# An antibody Fv against a lipoyl-binding domain: design notebook

The binder covers a face of the target where acidic loops border a patch of greasy and aromatic side chains. The target is a lipoyl-binding domain-containing protein from Rhodoplanes, and the binder is an antibody Fv made of VH and VL. Every structure and every outcome below was computed; none was measured.

Target sequence: MAEEIRAPLAGTVQSVLVEPGATVEADDELAVLASAGTEHLVYAPCAGTVVAVRVREKAAVASGDLLLLID

Starting design, VH and VL: VH: QVQLQQSGAELVKPGASVKLSCTPSGFSITQLLIQWVKQRPEQGLEWIGRIDPLMGYIKYDPKFQGKATITADTSSNTAYLQLSSLTSEDTAVYYCASSPLSQPNFGLLDYWGQGTTVTVSS VL: DIEMTQSPSSLGVSVGEKVTMSCKSSQNLLKSSNGKNALAWYQQKPGQSPKLLIYWASTRYSGVPDRFTGTGSGTDFTLTISSVKAEDLAVYYCQQNYGSTHTFGAGTKLELK

In silico complex, binder last:
């Protein structure tokens, strides 16, 4: 089952730091969200391979929106 | 500057439980990664675990699985460490420490509370 | 789990001396994703909470004097104090934050003669 990486809060995708096929380890940076004038790191909760990315830079996201999948 | 205020010293009996608190000032705990560290008298530091209060991610050192329970309450802006089934080996100072949820300091222990002394008396 | 071994356990020094201490990990701490070693050093003076000194093996934390230098990569790391001051009396701990746990070494106690 793929791990679903979802936005922790509403904001704007400032950057996406991985592509499909990337290998990641726990705590690796996946994306950065801008919210209320601060940056929020989206990090990997576990090791795996990024199998899908559902957002791009400058996209608006709500809390809980799917950002990417790790398998 | 983040300041982490920890609850006061505890004197408890073997077999009991205790719940320690850690309250940041100047920050919401949803902006922080909160970690807990044990230090027995005249001993080194032991990492217990951490909580990301915003995402609800919790990690423990295997040695503390079943001994320690880490929680956070965003409405009170407070993180907690509960220790169960206390023995003399649990007599220690317990620190909370934190970092922001951003680089470069993510996962580091930038700011430390003053520590809470727990004494388990027989 | 990743084991962290510090040596020596203690050492006595005079003010002005250069000091080195070792930290070795059971696993490679270099993260391929960012090219950084997941290794930090902390200082704990008597009666005080620990303080962060160095992260990523060699980057000084804000406000840390330049007499403190971290070096090393992979599994072998060194903390050097180029000219010890009396205020440097402390226990120094290394910590890995590579894996899903964040293991400390046992510490090196620096004592002034």
């Amino acid at each position: 089952m793929a791990e679903e990486i979802r936005a922790p809060l509403a904001g704007t995708v400032q950057s996406v730091l991985v592509e499909p096929g990337a290998t990641v380890e726990a705590d690796d940076e996946l994306a950065v969200l801008a919210s209320a004038g601060t940056e929020h790191l989206v990090y990997a909760p576990c090791a795996g391979t990024v199998v899908a990315v559902r957002v791009r830079e400058k996209a608006a996201v709500a809390s809980g929106d799917l950002l990417l999948l790790i398998d | 500057q983040v300041q982490l205020q920890q609850s006061g010293a505890e004197l408890v009996k073997p077999g009991a439980s205790v719940k320690l608190s850690c309250t940041p000032s100047g920050f919401s705990i949803t902006q922080l990664l909160i970690q807990w560290v044990k230090q027995r008298p005249e001993q080194g530091l032991e990492w217990i675990g951490r909580i990301d209060p915003l995402m609800g991610y919790i990690k423990y050192d295997p040695k503390f699985q079943g001994k320690a329970t880490i929680t956070a309450d965003t409405s009170s802006n407070t993180a907690y460490l509960q220790l169960s089934s206390l023995t003399s080996e649990d007599t220690a100072v317990y620190y909370c420490a934190s970092s922001p949820l951003s680089q470069p300091n993510f996962g580091l222990l930038d700011y430390w509370g003053q520590g809470t002394t727990v004494t388990v008396s027989s | 789990d990743i084991e962290m071994t510090q040596s020596p356990s203690s050492l006595g020094v005079s003010v002005g001396e250069k000091v080195t201490m070792s930290c070795k990990s059971s696993q490679n701490l270099l993260k391929s994703s960012n090219g950084k070693n997941a290794l930090a050093w902390y200082q704990q003076k008597p009666g005080q909470s620990p303080k962060l000194l160095i992260y990523w093996a060699s980057t000084r934390y804000s406000g840390v004097p330049d007499r403190f230098t971290g070096t090393g990569s992979g599994t072998d790391f060194t903390l050097t104090i180029s000219s010890v001051k009396a205020e440097d009396l402390a226990v120094y701990y290394c910590q890995q934050n590579y894996g899903s746990t964040h293991t400390f070494g046992a510490g090196t106690k620096l004592e002034l003669k």

Numbering runs sequentially along each chain and does not follow an antibody scheme. In the starting model, VH spanned both regions. CDR-H2 placed Leu54 and Met55 on target Pro8, Tyr57 on target Tyr43 and Pro45, and Arg50 and Lys59 in salt bridges with target Asp27. CDR-H3 laid Phe106 across target Asp27, Leu41 and Tyr43. VL faced the acidic loops, with Lys31 at target Asp28, Ser33 also at Asp28, and Tyr98 at target Glu25.

## Tyrosine for VH Phe106, tyrosine for VL Lys31, histidine for VL Ser33

This variant put tyrosine in place of VH Phe106, tyrosine in place of VL Lys31 and histidine in place of VL Ser33. The interaction between the target and the variant was predicted to suffer badly, and the parent stayed. Phe106 had packed on target Asp27, Leu41 and Tyr43; Lys31 had bridged to Asp28 and hydrogen-bonded to the backbone of Ala26; Ser33 had hydrogen-bonded to Asp28. The new complex could not be modelled with confidence, so its contacts cannot be read. Losing the lysine's positive charge beside acidic residues is a likely contributor, though the three substitutions were not separated.

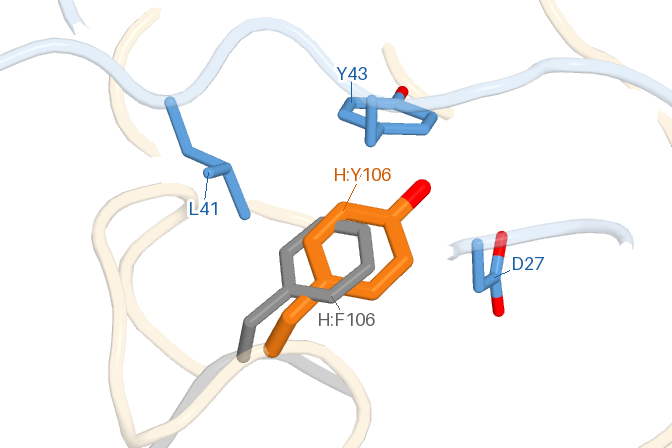
Tyrosine in place of VH Phe106 (old side chain gray, new one orange), laid onto the parent's pose, with target Asp27, Leu41 and Tyr43 in blue. In every panel, a dashed line is a polar contact in that particular model; only those that persist from model to model count as bonds in the text.

## Lysine for VH Ser102, tyrosine for VL Lys31

Here lysine replaced VH Ser102 in CDR-H3, and tyrosine again replaced VL Lys31 in CDR-L1. In this variant, the interaction with the target was predicted to be greatly weakened, and the parent was kept. Ser102 had only grazed target Glu39 and Leu41, whereas Lys31 held the salt bridge to Asp28 and the hydrogen bond to the Ala26 backbone. The model again gave no dependable placement. Loss of the Lys31 charge may have mattered here too, but the Ser102 change remains entangled with it.

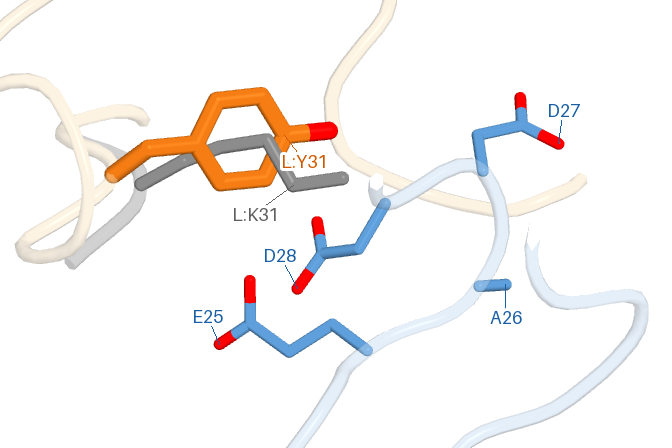
Tyrosine in place of VL Lys31, laid onto the parent's pose, with target Glu25, Ala26, Asp27 and Asp28.

## Asparagine for VH Asp52, arginine for VH Lys59, isoleucine for VH Leu101

The variant carried asparagine in place of VH Asp52, arginine in place of VH Lys59 and isoleucine in place of VH Leu101. Together, these substitutions were predicted to weaken binding by a large margin, so none was carried forward. In the parent, Asp52 hydrogen-bonded to target Tyr43, Lys59 bridged to Asp27, and Leu101 packed on His40 while its backbone paired with that of Leu41. The variant's pose was too uncertain to show what replaced these contacts. Arginine keeps the positive charge and isoleucine stays greasy, so simple chemistry does not account for the size of the loss.

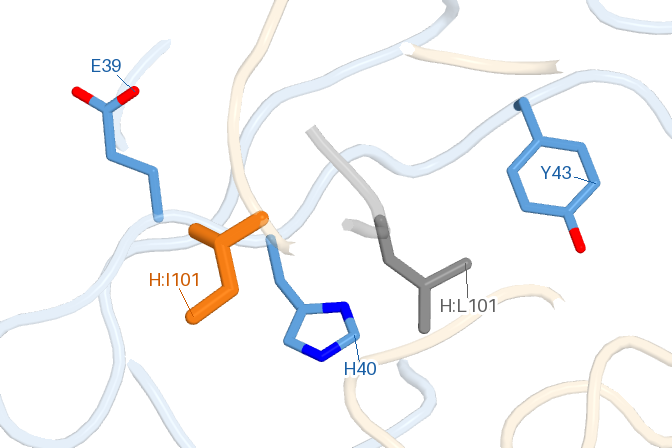
Isoleucine in place of VH Leu101, laid onto the parent's pose, with target Glu39, His40 and Tyr43.

## Isoleucine for VH Thr30, histidine for VL Ser32

Isoleucine replaced VH Thr30 in CDR-H1, and histidine replaced VL Ser32 in CDR-L1. The interaction between the target and this variant was predicted to suffer, and the parent remained in place. Thr30 had made slight contact with target His40, which isoleucine gave up; His32 brushed Glu25, where serine had touched nothing steadily. Elsewhere, VH Asp52 packed on Tyr43, and VH Tyr57 gained a hydrogen bond to that residue's backbone. The contacts do not explain the poorer result.

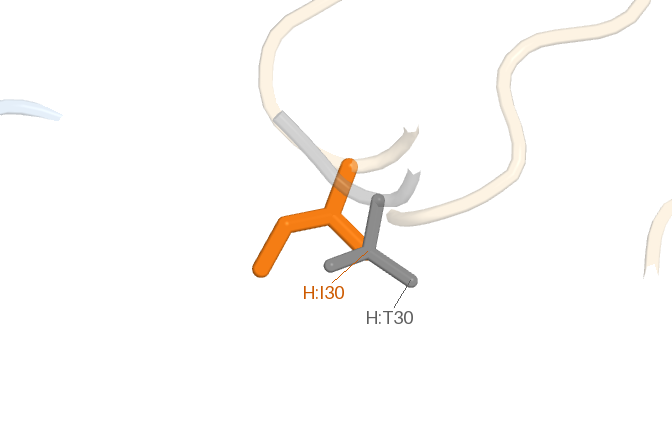
Isoleucine in place of VH Thr30; no target residue lies close enough to be drawn.

## Isoleucine for VH Arg50, proline for VH Leu54, asparagine for VL Ser33

This variant combined isoleucine in place of VH Arg50, proline in place of VH Leu54 and asparagine in place of VL Ser33. Its interaction with the target was predicted to be greatly weakened, and the parent was retained. Arg50 had bridged to target Asp27, Leu54 had packed on Pro8, and Ser33 had hydrogen-bonded to Asp28. No trustworthy arrangement emerged for the new side chains. Isoleucine cannot offer Asp27 a positive charge, which probably contributed, but the other two changes may share the blame.

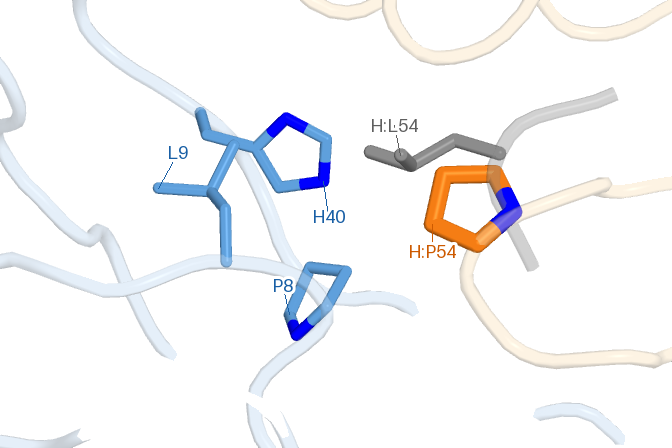
Proline in place of VH Leu54, with target Pro8, Leu9 and His40.

## Phenylalanine for VH Leu101, tyrosine for VH Phe106, aspartate for VL Tyr98

Phenylalanine replaced VH Leu101, tyrosine replaced VH Phe106, and aspartate replaced VL Tyr98 in CDR-L3. The set was predicted to weaken binding severely, and the parent stood. Leu101 and Phe106 had covered the patch around target His40, Leu41 and Tyr43, while Tyr98 packed on and hydrogen-bonded to Glu25. The variant could not be placed reliably. Aspartate brings a negative charge toward Glu25, so repulsion is a plausible part of the loss.

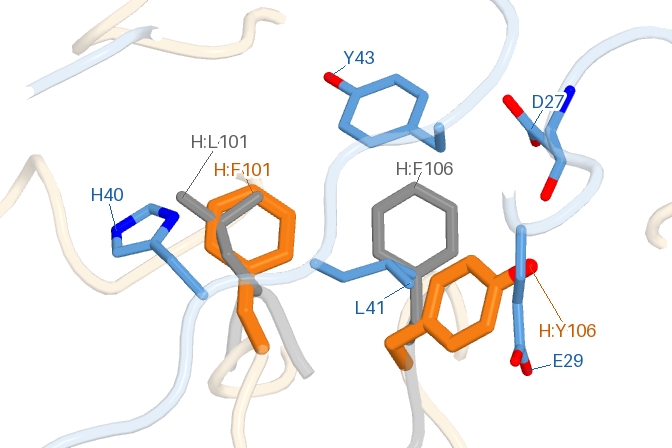
Phenylalanine in place of VH Leu101 and tyrosine in place of VH Phe106, laid onto the parent's pose, with target Asp27, Glu29, His40, Leu41 and Tyr43.

## Methionine for VL Ser33, lysine for VL Tyr98, aspartate for VL Ser100

All three substitutions fell in VL: methionine in place of Ser33, lysine in place of Tyr98 and aspartate in place of Ser100. The interaction between the target and this variant was predicted to benefit, and it became the new parent with all three carried forward. Met33 gave up serine's hydrogen bond to target Asp28 but packed on Leu17, Val18 and Asp28. Lys98 exchanged tyrosine's contacts with Glu25 for a salt bridge, and Asp100 lightly touched Ala26. Opposite charges at Glu25 and greasy contact at Leu17 and Val18 plausibly helped, though their shares are unknown.

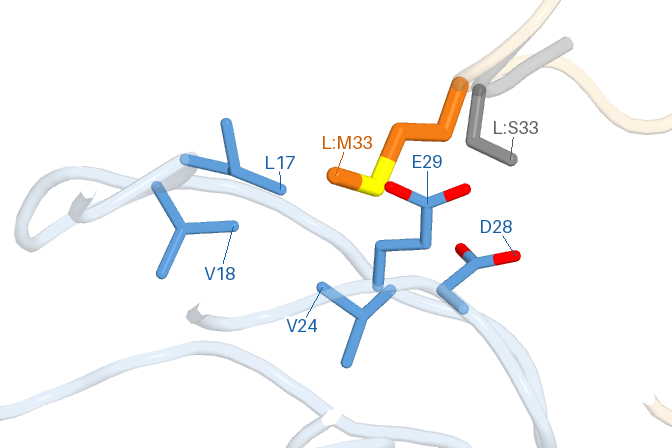
Methionine in place of VL Ser33, with target Leu17, Val18, Val24, Asp28 and Glu29.

## Glutamine for VL Gly35, arginine for VL His102

Glutamine replaced VL Gly35 in CDR-L1, and arginine replaced VL His102 in CDR-L3. In this variant, the interaction with the target was predicted to be preserved, about level with the parent, which was kept. Gln35, like the glycine, made no steady contact. Arg102 turned histidine's light touch on target Asp27 into a salt bridge, but VL Met33 lost its packing on Leu17 and VH Leu101 its backbone pairing with Leu41. Those losses may have offset the added charge pair.

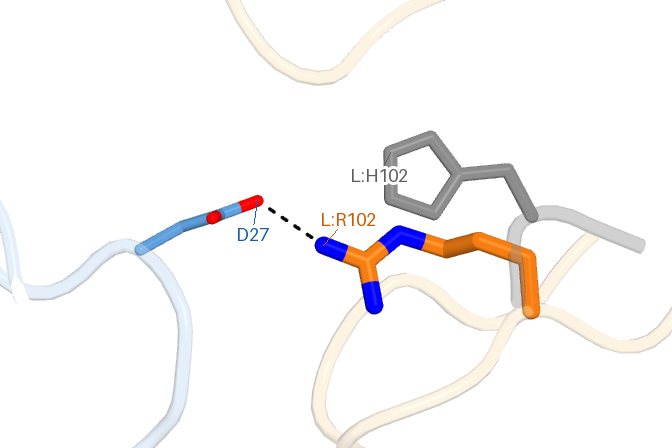
Arginine in place of VL His102, with target Asp27.

## Phenylalanine for VH Leu54, aspartate for VL Ser32

Phenylalanine took the place of VH Leu54 in CDR-H2, and aspartate that of VL Ser32 in CDR-L1. The pair was predicted to weaken binding, and the parent was unchanged. Phe54 actually reached further than leucine, packing on target Leu9 and His40 as well as Pro8. Asp32 stayed in slight contact with Glu25, and VL Met33 lost Leu17. Placing a negative charge near Glu25 is one possible cause; the wider reach of Phe54 did not rescue the pair.

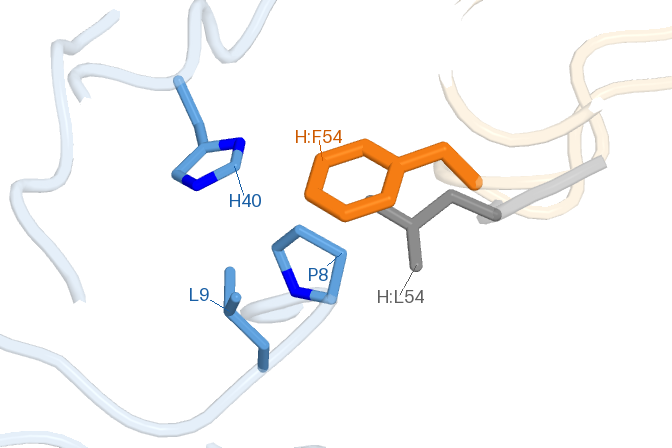
Phenylalanine in place of VH Leu54, with target Pro8, Leu9 and His40.

## Tyrosine for VH Gly107, isoleucine for VH Leu108

Two neighbors in CDR-H3 changed: tyrosine replaced VH Gly107, and isoleucine replaced VH Leu108. The interaction between the target and this variant was predicted to benefit, so both substitutions were carried into a new parent. Gly107 had made no steady contact; Tyr107 packed on target Asp27. Position 108 touched nothing before or after, and the backbone pairing of VH Leu101 with Leu41 was lost. The new contact from Tyr107 is the likelier source of the gain, but the two changes were never tested apart.

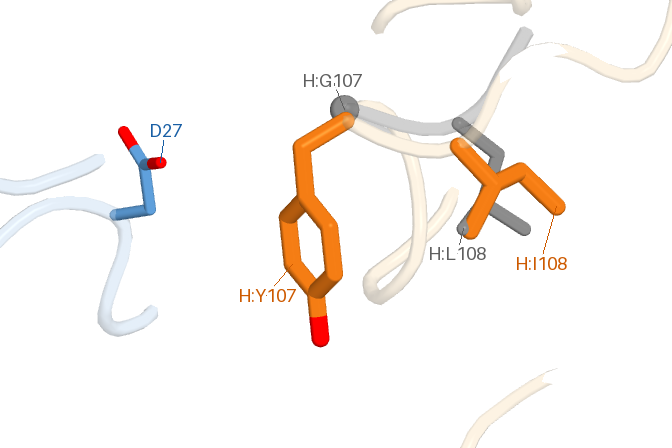
Tyrosine in place of VH Gly107 and isoleucine in place of VH Leu108, with target Asp27.

## Glutamate for VH Asp52, threonine for VH Leu101

Glutamate replaced VH Asp52, and threonine replaced VH Leu101. In this variant, the interaction with the target was predicted to be greatly weakened, and the parent was kept. Asp52 had hydrogen-bonded to target Tyr43; the longer Glu52 only packed against it. Leu101 had packed on Tyr43, a contact threonine gave up while its backbone paired with that of Leu41. Losing greasy surface at position 101 may have contributed, alongside the lost hydrogen bond.

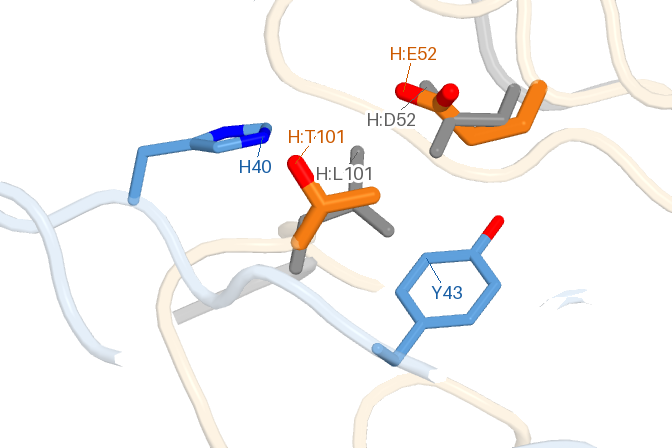
Glutamate in place of VH Asp52 and threonine in place of VH Leu101, with target His40 and Tyr43.

## Methionine for VH Leu109, glycine for VL Ala38, arginine for VL His102

This variant held methionine in place of VH Leu109, glycine in place of VL Ala38 and, once more, arginine in place of VL His102. The combination was predicted to weaken binding, and the parent remained. Arg102 again formed a salt bridge with target Asp27, where histidine had made only slight contact. Positions 109 and 38 had no steady contact with the target before or after. The interface therefore does not explain the loss.

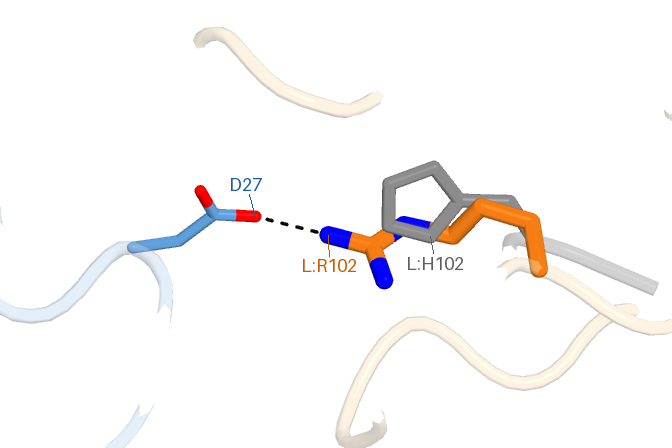
Arginine in place of VL His102, with target Asp27.

## Aspartate for VH Asn105, lysine for VL Asn34, threonine for VL Asn97

Aspartate replaced VH Asn105, lysine replaced VL Asn34, and threonine replaced VL Asn97. The interaction between the target and this variant was predicted to suffer badly, and nothing was carried forward. Asp105 sat near target Asp27, Lys34 only brushed that residue, and Thr97 lost asparagine's light touch on it. VH Arg50 and VL Lys31 also lost their salt bridges to Asp27 and Asp28, despite new contacts elsewhere. Repulsion between Asp105 and Asp27 is a reasonable partial explanation.

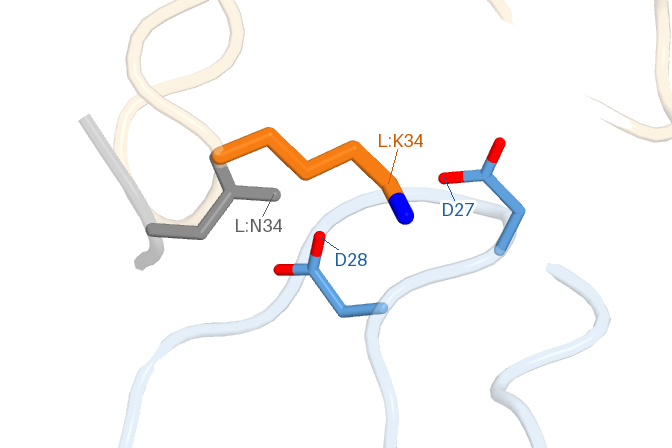
Lysine in place of VL Asn34, with target Asp27 and Asp28.

## Aspartate for VH Asn105, lysine for VL Asn34

The same two substitutions, aspartate for VH Asn105 and lysine for VL Asn34, were then modelled with VL Asn97 intact. In this variant, the interaction with the target was predicted to be weakened, though less than in the triple variant, and the parent was kept. The binder shifted on the target; Asp105 still lay near Asp27, and the salt bridges from VH Arg50 and VL Lys31 were again missing. Like charges probably contributed here too. The comparison suggests that threonine at VL 97 carried an extra cost in this setting.

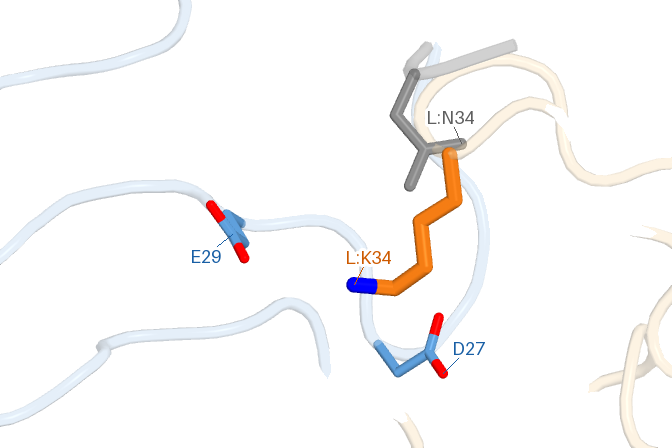
Lysine in place of VL Asn34, with target Asp27 and Glu29.

## Isoleucine for VH Leu54, histidine for VH Tyr57, tyrosine for VH Phe106

Isoleucine replaced VH Leu54, histidine replaced VH Tyr57, and tyrosine replaced VH Phe106. Together they were predicted to weaken binding greatly, and the parent was retained. Leu54 had packed on target Pro8 and Leu9, Tyr57 on Tyr43 and Pro45, and Phe106 on Asp27, Leu41 and Tyr43. The variant yielded no reliable pose. Tyrosine adds a polar hydroxyl to a largely greasy contact at position 106, which may have hurt, but the three effects cannot be separated.

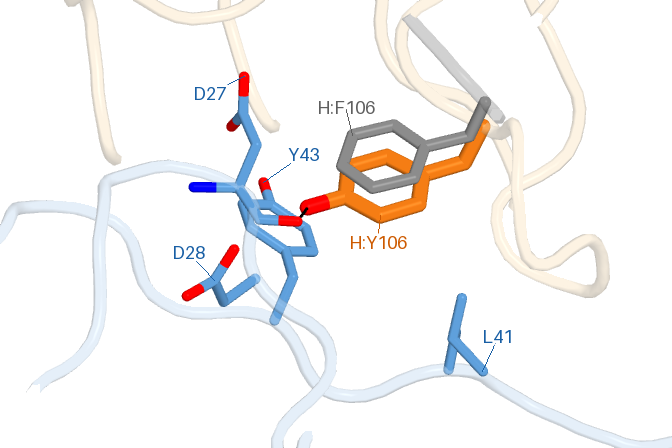
Tyrosine in place of VH Phe106, with target Asp27, Asp28, Leu41 and Tyr43.

## The final design

The best-ranked design was the variant with Tyr107 and Ile108 in VH, together with Met33, Lys98 and Asp100 in VL. It was predicted to bind better than the starting design, with a confidently modelled interface; whether it binds in reality is unknown.

Final design, VH and VL: VH: QVQLQQSGAELVKPGASVKLSCTPSGFSITQLLIQWVKQRPEQGLEWIGRIDPLMGYIKYDPKFQGKATITADTSSNTAYLQLSSLTSEDTAVYYCASSPLSQPNFYILDYWGQGTTVTVSS VL: DIEMTQSPSSLGVSVGEKVTMSCKSSQNLLKSMNGKNALAWYQQKPGQSPKLLIYWASTRYSGVPDRFTGTGSGTDFTLTISSVKAEDLAVYYCQQNKGDTHTFGAGTKLELK

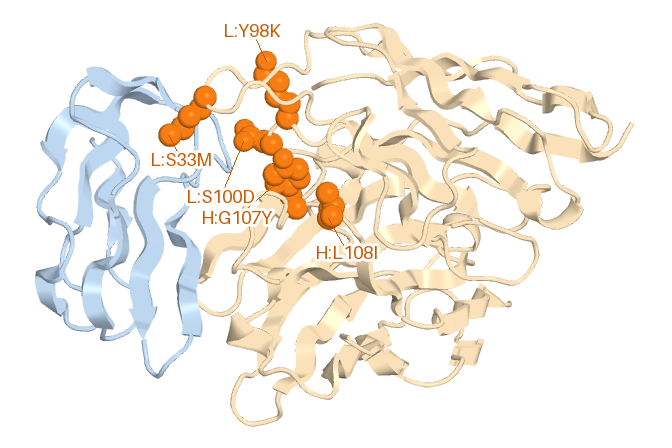
The whole final complex, with the target pale blue, the binder pale orange, and the side chains that differ from the start shown as orange spheres.

## What this target wants from a binder

The predictions favor positive side chains facing the acidic loops. VH Arg50 pairs with target Asp27, VL Lys31 with Asp28, and VL Lys98 with Glu25. Both variants that lost Lys31 fared far worse, always alongside other changes. More charge is not automatically better: arginine at VL 102 gained a salt bridge to Asp27 without a predicted benefit in either variant. Acidic side chains near Glu25 or Asp27 are best avoided, as the variants with Asp98 or Asp32 in VL, or Asp105 in VH, all fell behind.

Against target Pro8, Leu9, Leu41, Tyr43 and Pro45, the predictions favor keeping VH Leu54, Met55, Tyr57, Leu101 and Phe106. Every variant altering 54, 57, 101 or 106 did worse, though none isolated a single position, and Met55 was never varied. VH Asp52, which hydrogen-bonds to Tyr43, also looks worth keeping, since the variants with asparagine or glutamate there fared far worse in company. Greasy methionine at VL 33, over Leu17 and Val18, and aromatic tyrosine at VH 107, against Asp27, both arrived in improved variants, so they are promising rather than proven individually.